# Fitting an antibody to a mixed surface on urease subunit gamma

This site on urease subunit gamma from Corynebacterium glutamicum sets methionines, prolines and other nonpolar residues among glutamates. A binder has to cover the greasy surface without stripping water from charges it cannot pair. The structures and binding changes described here all come from computation, not from measurement.

Target sequence: MHITPREQEKLMIVVAADLARRRKDRGLKLNHPEAVALITYELIEGARDGRTVADLMSWGSTILTRDDVLEGIPEMIPDIQVEATFDDGTKLVTVHNPIR

Starting antibody Fv: VH: QVQLVQSGAEVKKPGASVKVSCKASGYTFTKYVMNWVRQAPRQGLEWMGMISTNGKEARYAQKFKDRVTMTRDTSTSTVYMELSSLRSEDTAVYYCARLNTESVFTVALDYWGQGTLVTVSS VL: DIVMTQTPLSLSVTPGQPASISCRSSESLLIGLGLNSLYWYLHKPGQPPQLLIYLGSNRASGVPDRFSGSGSGTDFTLKISRVEAEDVGVYYCMQTLELPFTFGGGTKVEIK

Modelled complex:
């Protein structure tokens, strides 16, 4: 099976998000790619669940807190931008200061 | 063409302070965290800290946290690093370096300034 | 802090011959899927450091294919298949898995 670079990145995000969730459930603090992947995945799933862009932009900053991540991670992630599929098309979701 | 242009070399006495500037161009300044890294003579690279994109948060290596202040000025696209209570061992070349986090997994210092030599001598 | 240990401290290489530089971390840098939070830099005389390899094995834009990175977890290698005059400088590995970001001690590559 051939996977394009774009499809490969999406698969890595899904796997990274799953691993990040397992680590968070064990009480471990997340590193940068784990935090980004988890929030990204939740935003993608929220869009598929029928949530609005406005709702996801607000909710996205509640997925992880400073206590969920390693020191310095919130400062490394000023925003997260996700191209997500909604019932009425593909839209950009931007979450500012996603880890508070 | 991403460029980071730093202020010129400085000579300081022990106990003084130095403030090094780093002016950015060629990219959206407010989207990237800025870092400072130094290299003392005949030594390796040493990360000093970083300043968030909006300038409200800084993280410093423990070694420097009581003596370093990092700031940024969005109106001039410039970041600053101030190191106080200078000692002879602070003689080094100081670099600003941009943090690239555009891809999900990458956290890299992709572009560096030309470096600023700070000499601390009695 | 994650300690990064490089060997050798220096290499003296005949032009056109290969070079190999080792970097070992005190903790695993694996972030999954064969990716590691490990970067290689070249610091040429009179120039700022230049990113060569990102995520353990990916060449940065504009980096010649004679440079390759390999390894995973705690052990990493940078190889130069044929050293050229412009490759002279000090090579550093760096981790960004955790703050503080830490560098290896450097490997000086010279032409003999």
């Amino acid at each position: 099976m051939h996977i394009t670079p774009r499809e490969q990145e999406k698969l890595m995000i899904v796997v990274a998000a799953d691993l990040a969730r397992r680590r968070k459930d064990r009480g471990l603090k997340l590193n940068h790619p784990e935090a980004v992947a988890l929030i990204t995945y939740e935003l993608i799933e929220g869009a598929r669940d029928g949530r609005t862009v406005a709702d996801l932009m607000s909710w996205g900053s509640t997925i992880l807190t400073r206590d969920d991540v390693l020191e310095g991670i919130p400062e490394m992630i000023p925003d997260i931008q996700v191209e997500a599929t909604f019932d009425d098309g593909t839209k950009l979701v931007t979450v500012h200061n996603p880890i508070r | 063409q991403v460029q980071l242009v730093q202020s010129g070399a400085e000579v300081k006495k022990p106990g003084a302070s130095v403030k090094v500037s780093c002016k950015a161009s060629g990219y959206t300044f407010t989207k990237y965290v800025m870092n400072w890294v130094r290299q003392a003579p005949r030594q390796g690279l040493e990360w000093m800290g970083m300043i968030s994109t909006n300038g409200k948060e800084a993280r410093y290596a423990q070694k420097f946290k009581d003596r370093v202040t990092m700031t940024r000025d969005t109106s001039t696209s410039t970041v600053y690093m101030e190191l106080s209570s200078l000692r002879s061992e602070d003689t080094a070349v100081y670099y600003c370096a941009r943090l690239n986090t555009e891809s999900v997994f990458t956290v890299a210092l992709d572009y560096w300034g030309q470096g600023t030599l700070v000499t601390v001598s009695s | 802090d994650i300690v990064m240990t490089q060997t050798p401290l220096s290499l003296s290489v005949t032009p056109g011959q290969p070079a190999s530089i080792s970097c070992r971390s005190s903790e695993s840098l694996l972030i999954g899927l064969g990716l590691n939070s490990l970067y290689w830099y070249l610091h040429k005389p009179g120039q700022p450091p230049q990113l060569l390899i990102y995520l353990g094995s990916n060449r940065a834009s504009g980096v010649p294919d004679r440079f390759s990175g390999s390894g995973s977890g705690t052990d990493f290698t940078l190889k130069i298949s044929r050293v050229e005059a412009e490759d002279v400088g000090v090579y550093y590995c760096m981790q960004t898995l955790e703050l503080p970001f830490t560098f290896g001690g450097g490997t000086k590559v010279e032409i003999k």

Numbering runs sequentially along each chain. At the outset, heavy-chain CDR2 lies against target E71, G72, E75, M76 and P78, while heavy-chain CDR3 and light-chain CDR1 share the surface around target M12 and P33. Each variant is built on and compared with the template, the best design so far.

## 1. Heavy-chain K31T

With heavy-chain K31T, computed binding goes down sharply. The CDR1 lysine only grazes target P78, D79 and Q81, and the threonine variant cannot be placed reliably on the target. Losing a positive charge near D79 may matter, but such light contacts hardly explain so large a drop.

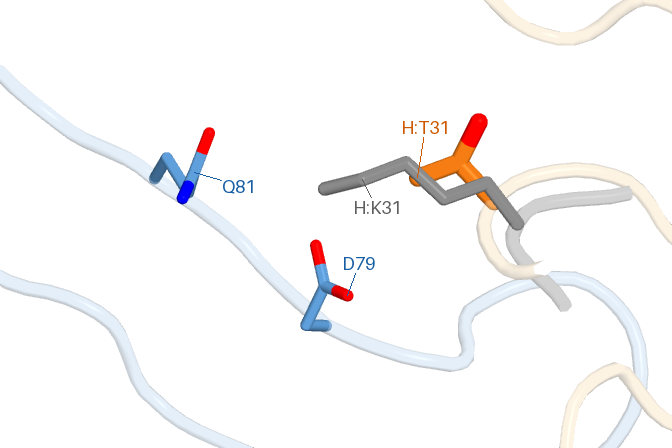
Heavy-chain K31T, with the old side chain gray, the new one orange, and target D79 and Q81 blue. These views use one predicted model apiece and draw its polar contacts as dashes; the text counts only contacts that most of the models share.

## 2. Heavy-chain V104T

Heavy-chain V104T is predicted to be helpful and enters the template. In CDR3, the valine rests against target I13, V36 and A37, whereas threonine hydrogen-bonds to target E9. The two side chains are nearly the same size, so the gain plausibly comes from offering the carboxylate a hydroxyl.

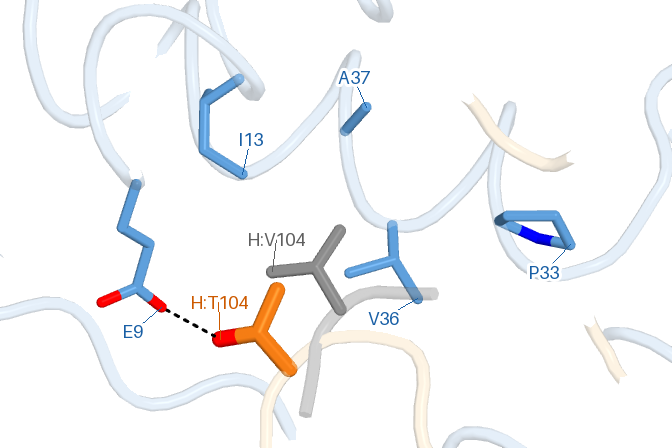
Heavy-chain V104T among target E9, I13, P33, V36 and A37.

## 3. Light-chain L33M

Light-chain L33M leaves computed binding about level, and the template keeps its leucine. Either side chain at this CDR1 position leans on target M12, apparently an even hydrophobic trade. Heavy-chain T104 adds packing against target E9 without evident benefit.

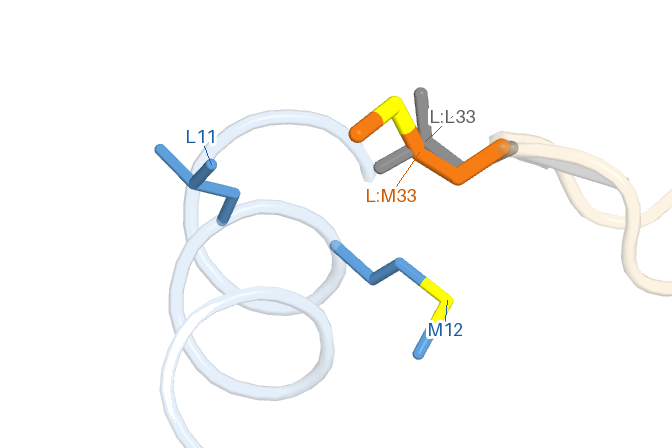
Light-chain L33M beside target L11 and M12.

## 4. Light-chain G32I

Computed binding goes up with light-chain G32I, which is carried forward. The CDR1 glycine scarcely reaches target M12, but isoleucine settles against it, while neighbouring light-chain L33 gives up that contact. A branched nonpolar side chain at position 32 seems to cover the methionine better.

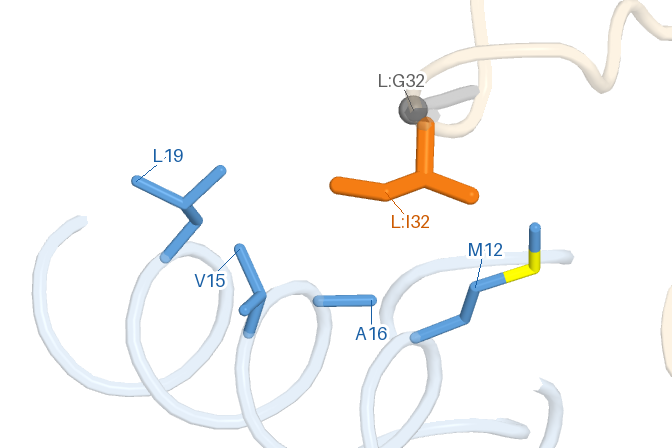
Light-chain G32I facing target M12, V15, A16 and L19.

## 5. Heavy-chain V33A

The heavy-chain swap V33A is predicted to be harmless, but brings no gain and is not kept. Both residues at this CDR1 position merely brush target E75. Elsewhere, heavy-chain M50, R59 and T104 lose their M76 packing, E71 packing and E9 hydrogen bond, respectively, so a lost contact need not carry a cost.

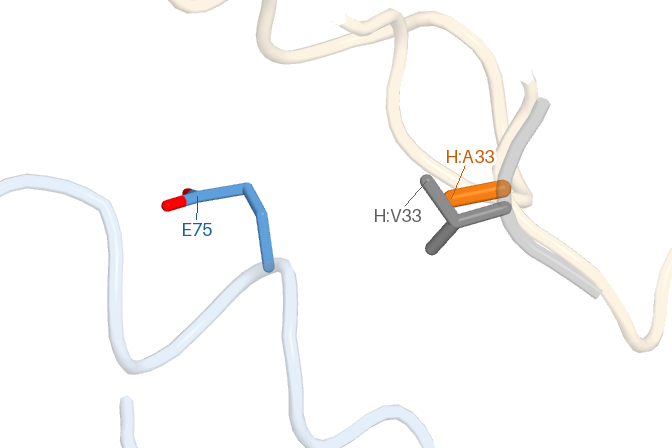
Heavy-chain V33A near target E75.

## 6. Light-chain L97A

Light-chain L97A makes little difference to computed binding, so the template stands. Shortening this CDR3 residue replaces packing on target N31 with a faint touch on L70. Several other contacts go, but light-chain I31 gains a backbone hydrogen bond to N31 and heavy-chain K31 a salt bridge to target D79, which may compensate.

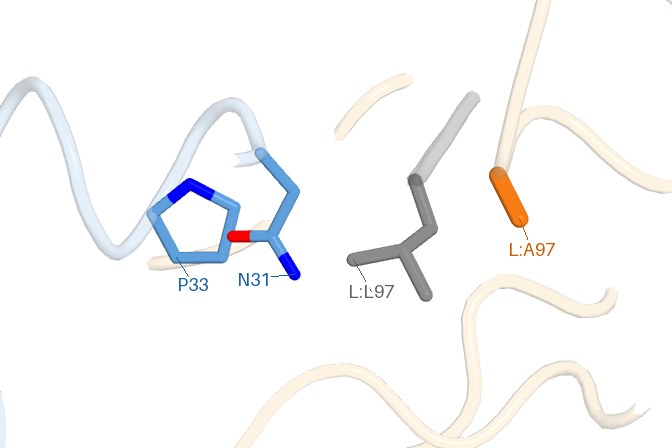
Light-chain L97A with target N31 and P33.

## 7. Heavy-chain M50R

Heavy-chain M50R is predicted to be very harmful. The CDR2 methionine lies against target M76, and with arginine no dependable binding arrangement emerges. The likely trouble is a long, charged side chain forced into nonpolar surroundings.

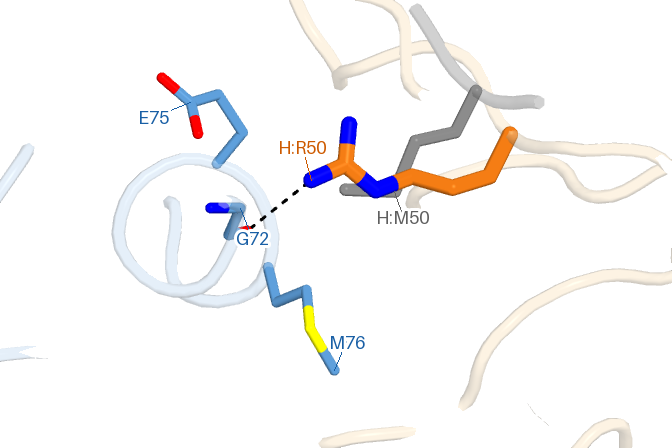
Heavy-chain M50R with target G72, E75 and M76.

## 8. Heavy-chain T101I

Computed binding goes down steeply with heavy-chain T101I. The CDR3 threonine just skims target M76, and isoleucine skims H32, I77 and P78 as well without seating firmly. Light-chain L99 loses its packing on M76, and heavy-chain R59 its packing on target E71. The added bulk may unsettle the fit, though the missing hydroxyl could also matter.

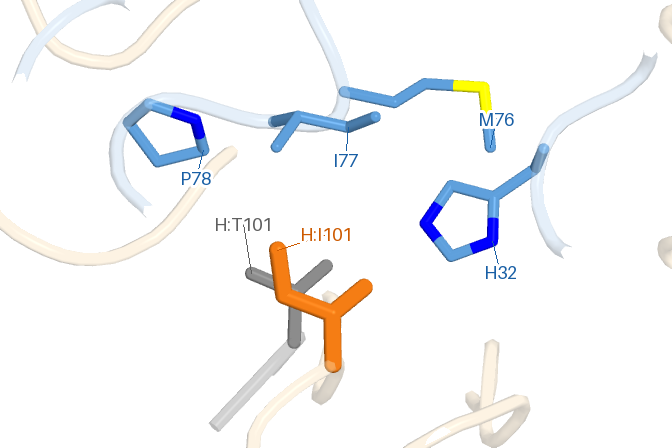
Heavy-chain T101I among target H32, M76, I77 and P78.

## 9. Heavy-chain M50H

Heavy-chain M50H is predicted to be harmful. Histidine still meets target M76, and heavy-chain E57 gains a salt bridge to target R66. However, heavy-chain S52 and E57 come away from target E75, and heavy-chain F105 from target P33. A rigid, polar ring probably suits this spot less well than flexible methionine.

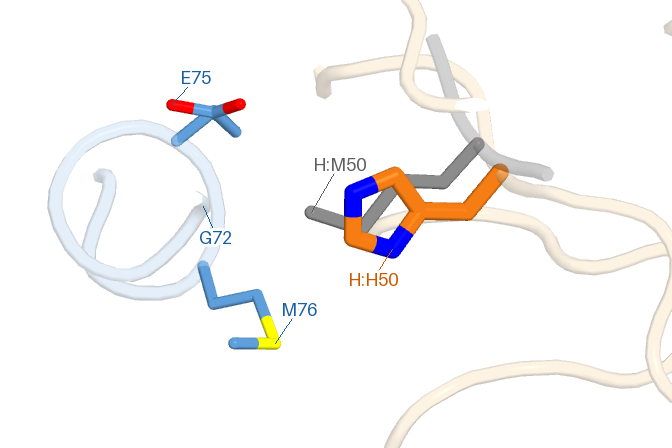
Heavy-chain M50H beside target G72, E75 and M76.

## 10. Heavy-chain V33A/A108S

With heavy-chain V33A/A108S, computed binding goes down. Neither new residue holds a steady target contact, and heavy-chain M50, S52 and R59 lose packing on target M76, E75 and E71. Since V33A alone is neutral, suspicion falls on the serine or the combination, perhaps through a change in CDR3 shape.

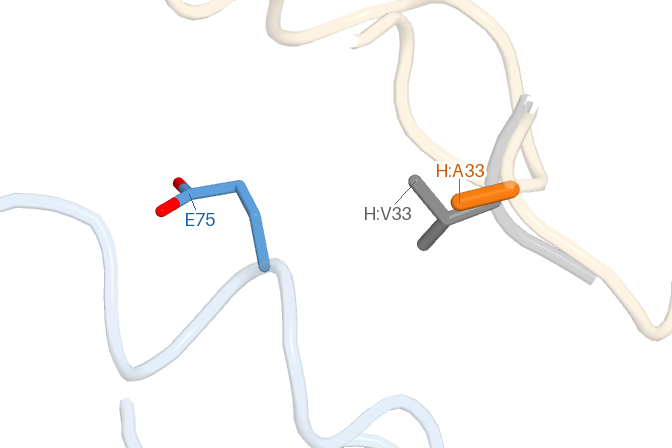
The heavy-chain V33A swap near target E75.

## 11. Heavy-chain T104V

The reversion heavy-chain T104V is predicted to be harmful. Valine returns to target I13, V36 and A37 but forfeits the hydrogen bond and packing with E9, and heavy-chain F105 leaves target P33. This agrees with variant 2: in this setting, the hydroxyl appears worth more than a methyl group.

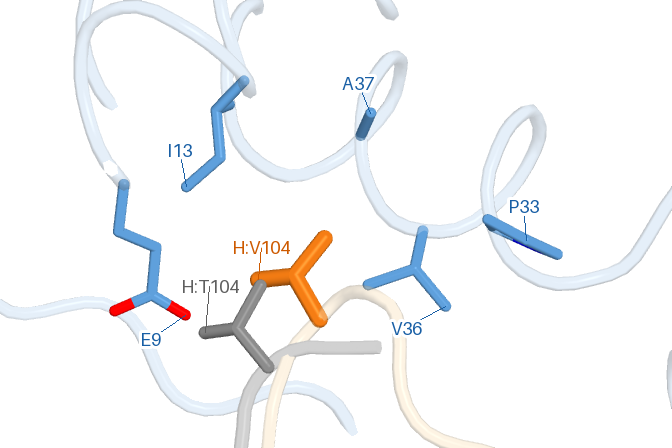
Heavy-chain T104V among target E9, I13, P33, V36 and A37.

## 12. Light-chain I32N

Light-chain I32N sends computed binding down. Asparagine still lies against target M12 and even hydrogen-bonds to its backbone, but heavy-chain T104 loses its bond to target E9, and CDR2 packing on target E71 and E75 thins. The new bond may not repay the cost of taking an amide out of water.

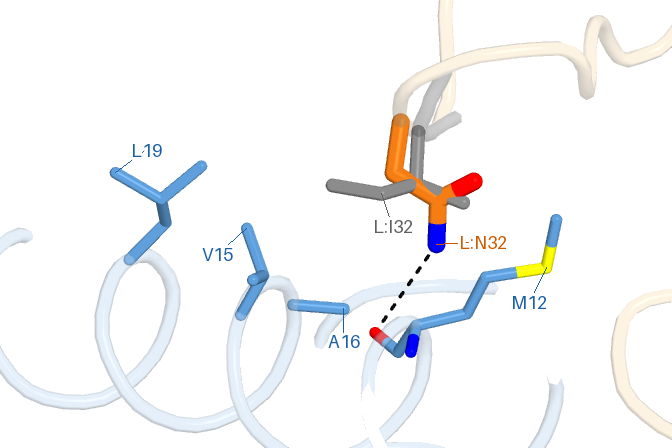
Light-chain I32N facing target M12, V15, A16 and L19.

## 13. Heavy-chain T104V/A108T

Together, heavy-chain T104V/A108T are predicted to be harmless, and the template is unchanged. Valine again trades target E9 for I13, V36 and A37, while position 108 makes no lasting target contact. Because T104V alone is harmful, A108T seems to offset it, by a route the contacts do not reveal.

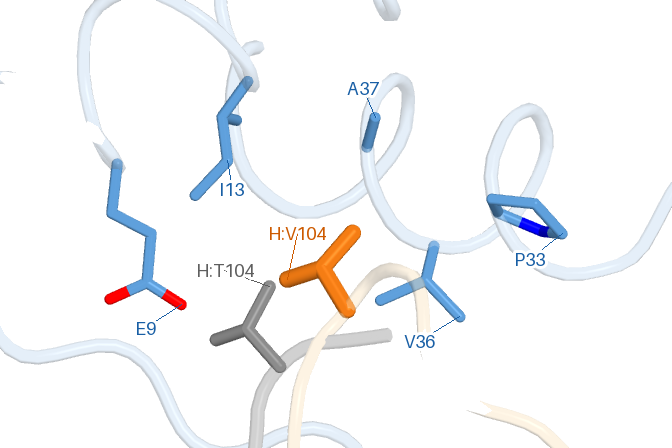
The heavy-chain T104V swap with target E9, I13, P33, V36 and A37.

## 14. Heavy-chain T101M/light-chain L35F

Computed binding goes far down with heavy-chain T101M/light-chain L35F. In the template, the threonine grazes target M76 and the CDR1 leucine covers target M12; the variant gives no trustworthy complex. Both swaps add bulk, so crowding is plausible, but neither can be blamed individually.

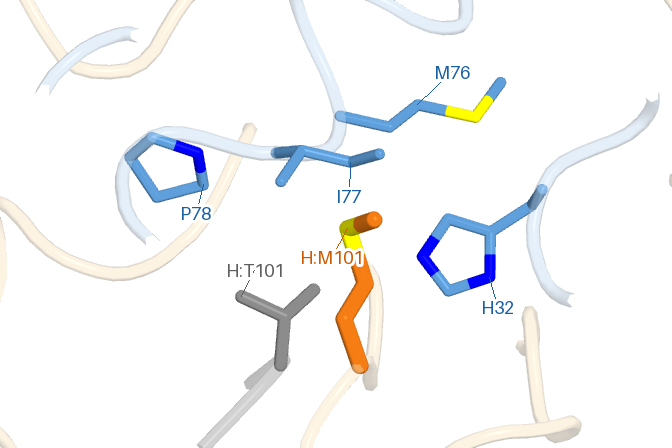
The heavy-chain T101M swap with target H32, M76, I77 and P78.

## 15. Heavy-chain R59N/T104Y

Heavy-chain R59N/T104Y is predicted to be slightly helpful and becomes the template. In CDR2, arginine forms salt bridges with target E71 and E75 but sits close to the like charge of target R66. Asparagine removes that apposition and hydrogen-bonds to E75. In CDR3, tyrosine gives up the hydrogen bond to target E9 and lies across E9 and I13. This variant alone cannot divide the credit.

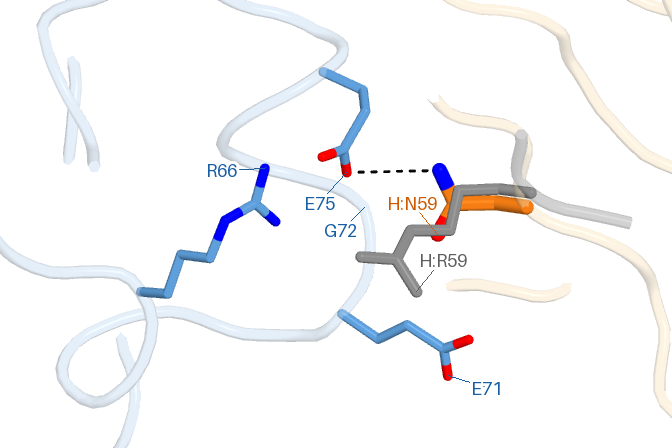
The heavy-chain R59N swap with target R66, E71, G72 and E75.

## 16. Heavy-chain N59R

When heavy-chain N59R restores the arginine, computed binding goes down sharply. The salt bridge to target E75 returns, as does the proximity to R66, but the E71 bridge does not, and light-chain L99 loses its E71 packing. With tyrosine at 104, asparagine is clearly preferred, possibly because it avoids repulsion. The result also suggests that T104Y alone would not account for the previous gain.

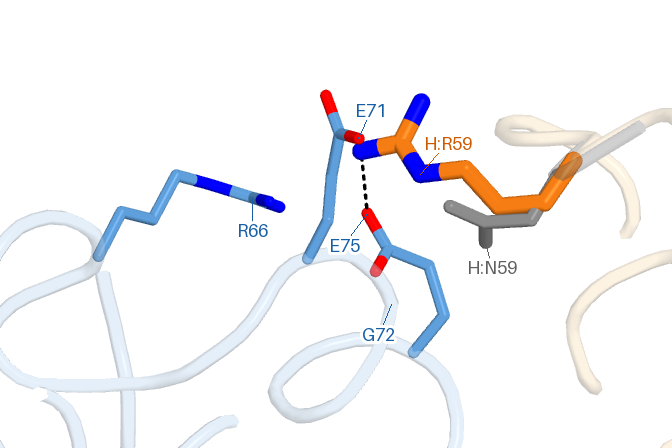
Heavy-chain N59R among target R66, E71, G72 and E75.

## 17. Heavy-chain V107H

Heavy-chain V107H is predicted to be strongly harmful. The CDR3 valine simply rests on target H32, whereas histidine adds hydrogen bonds to H32 and the M76 backbone, along with M76 packing. Meanwhile, heavy-chain M50, L99 and T101 lose their hold on target G72, M76 and H32, respectively. The larger ring seems to win its contacts at its neighbours' expense.

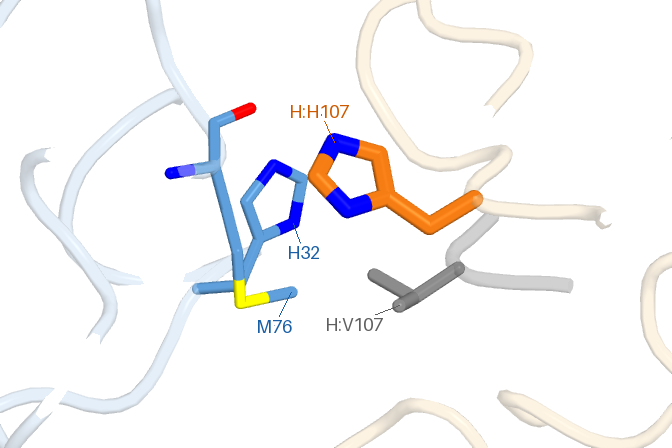
Heavy-chain V107H beside target H32 and M76.

## 18. Heavy-chain F105M

Computed binding holds roughly steady with heavy-chain F105M, which is not adopted. The CDR3 phenylalanine spans target M12, I13, A16 and P33, while methionine keeps only P33. Heavy-chain Y104 shifts from target E9 and I13 to P33 and A37, hydrogen-bonding to the P33 backbone, which may make up the difference.

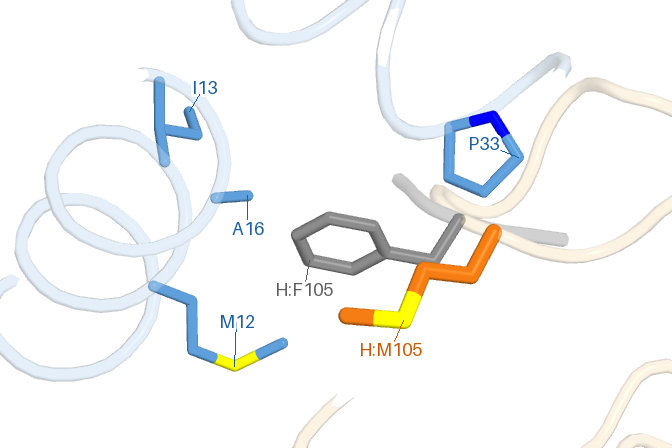
Heavy-chain F105M among target M12, I13, A16 and P33.

## 19. Heavy-chain N59Y

With heavy-chain N59Y, computed binding goes down. Tyrosine leans on target E71 in place of the hydrogen bond to E75, and heavy-chain M50, L99 and T101 lose the same contacts as in variant 17. Being uncharged is apparently not enough here; size and hydrogen-bond geometry probably count too.

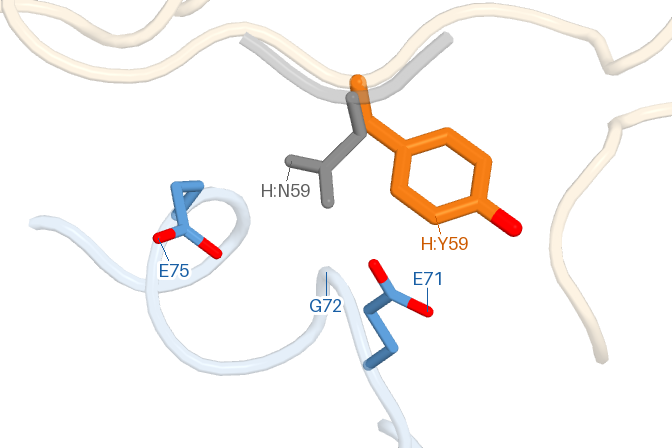
Heavy-chain N59Y beside target E71, G72 and E75.

## The resulting design

The best design is variant 15, whose computed binding is far above that of the starting antibody. It differs from the start by heavy-chain R59N/V104Y and light-chain G32I. Its interface is predicted with only moderate confidence, so individual contacts deserve some caution.

Final sequence: VH: QVQLVQSGAEVKKPGASVKVSCKASGYTFTKYVMNWVRQAPRQGLEWMGMISTNGKEANYAQKFKDRVTMTRDTSTSTVYMELSSLRSEDTAVYYCARLNTESYFTVALDYWGQGTLVTVSS VL: DIVMTQTPLSLSVTPGQPASISCRSSESLLIILGLNSLYWYLHKPGQPPQLLIYLGSNRASGVPDRFSGSGSGTDFTLKISRVEAEDVGVYYCMQTLELPFTFGGGTKVEIK

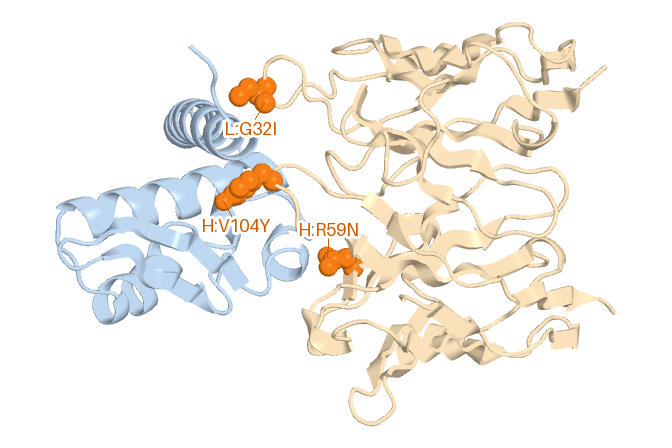
The whole final complex, with the target pale blue, the binder pale orange and the side chains changed from the start as orange spheres.

## What this target wants from a binder

The predictions favor nonpolar cover over the target's M12 and M76. Around M12, that comes from light-chain I32 and L35 and heavy-chain F105. Isoleucine does better than glycine or asparagine at light-chain 32, while methionine is tolerated at light-chain 33 and heavy-chain 105. Around M76, the cover comes from heavy-chain M50 and L99 and light-chain L99 and F101, with compact heavy-chain T101 and V107 against nearby target H32.

At the acidic edges, the predictions favor neutral side chains with a polar group. Asparagine at heavy-chain 59 engages target E75 without bringing a positive charge near R66. At heavy-chain 104, target E9 is well served by threonine's hydroxyl, or by tyrosine's packing when paired with that asparagine.

The predictions argue against arginine or histidine at heavy-chain 50, extra bulk at heavy-chain 101 and 107, and threonine in place of heavy-chain K31. They also give no reason to chase hydrogen bonds or salt bridges for their own sake: several variants gain one, lose packing elsewhere and end up with lower computed binding.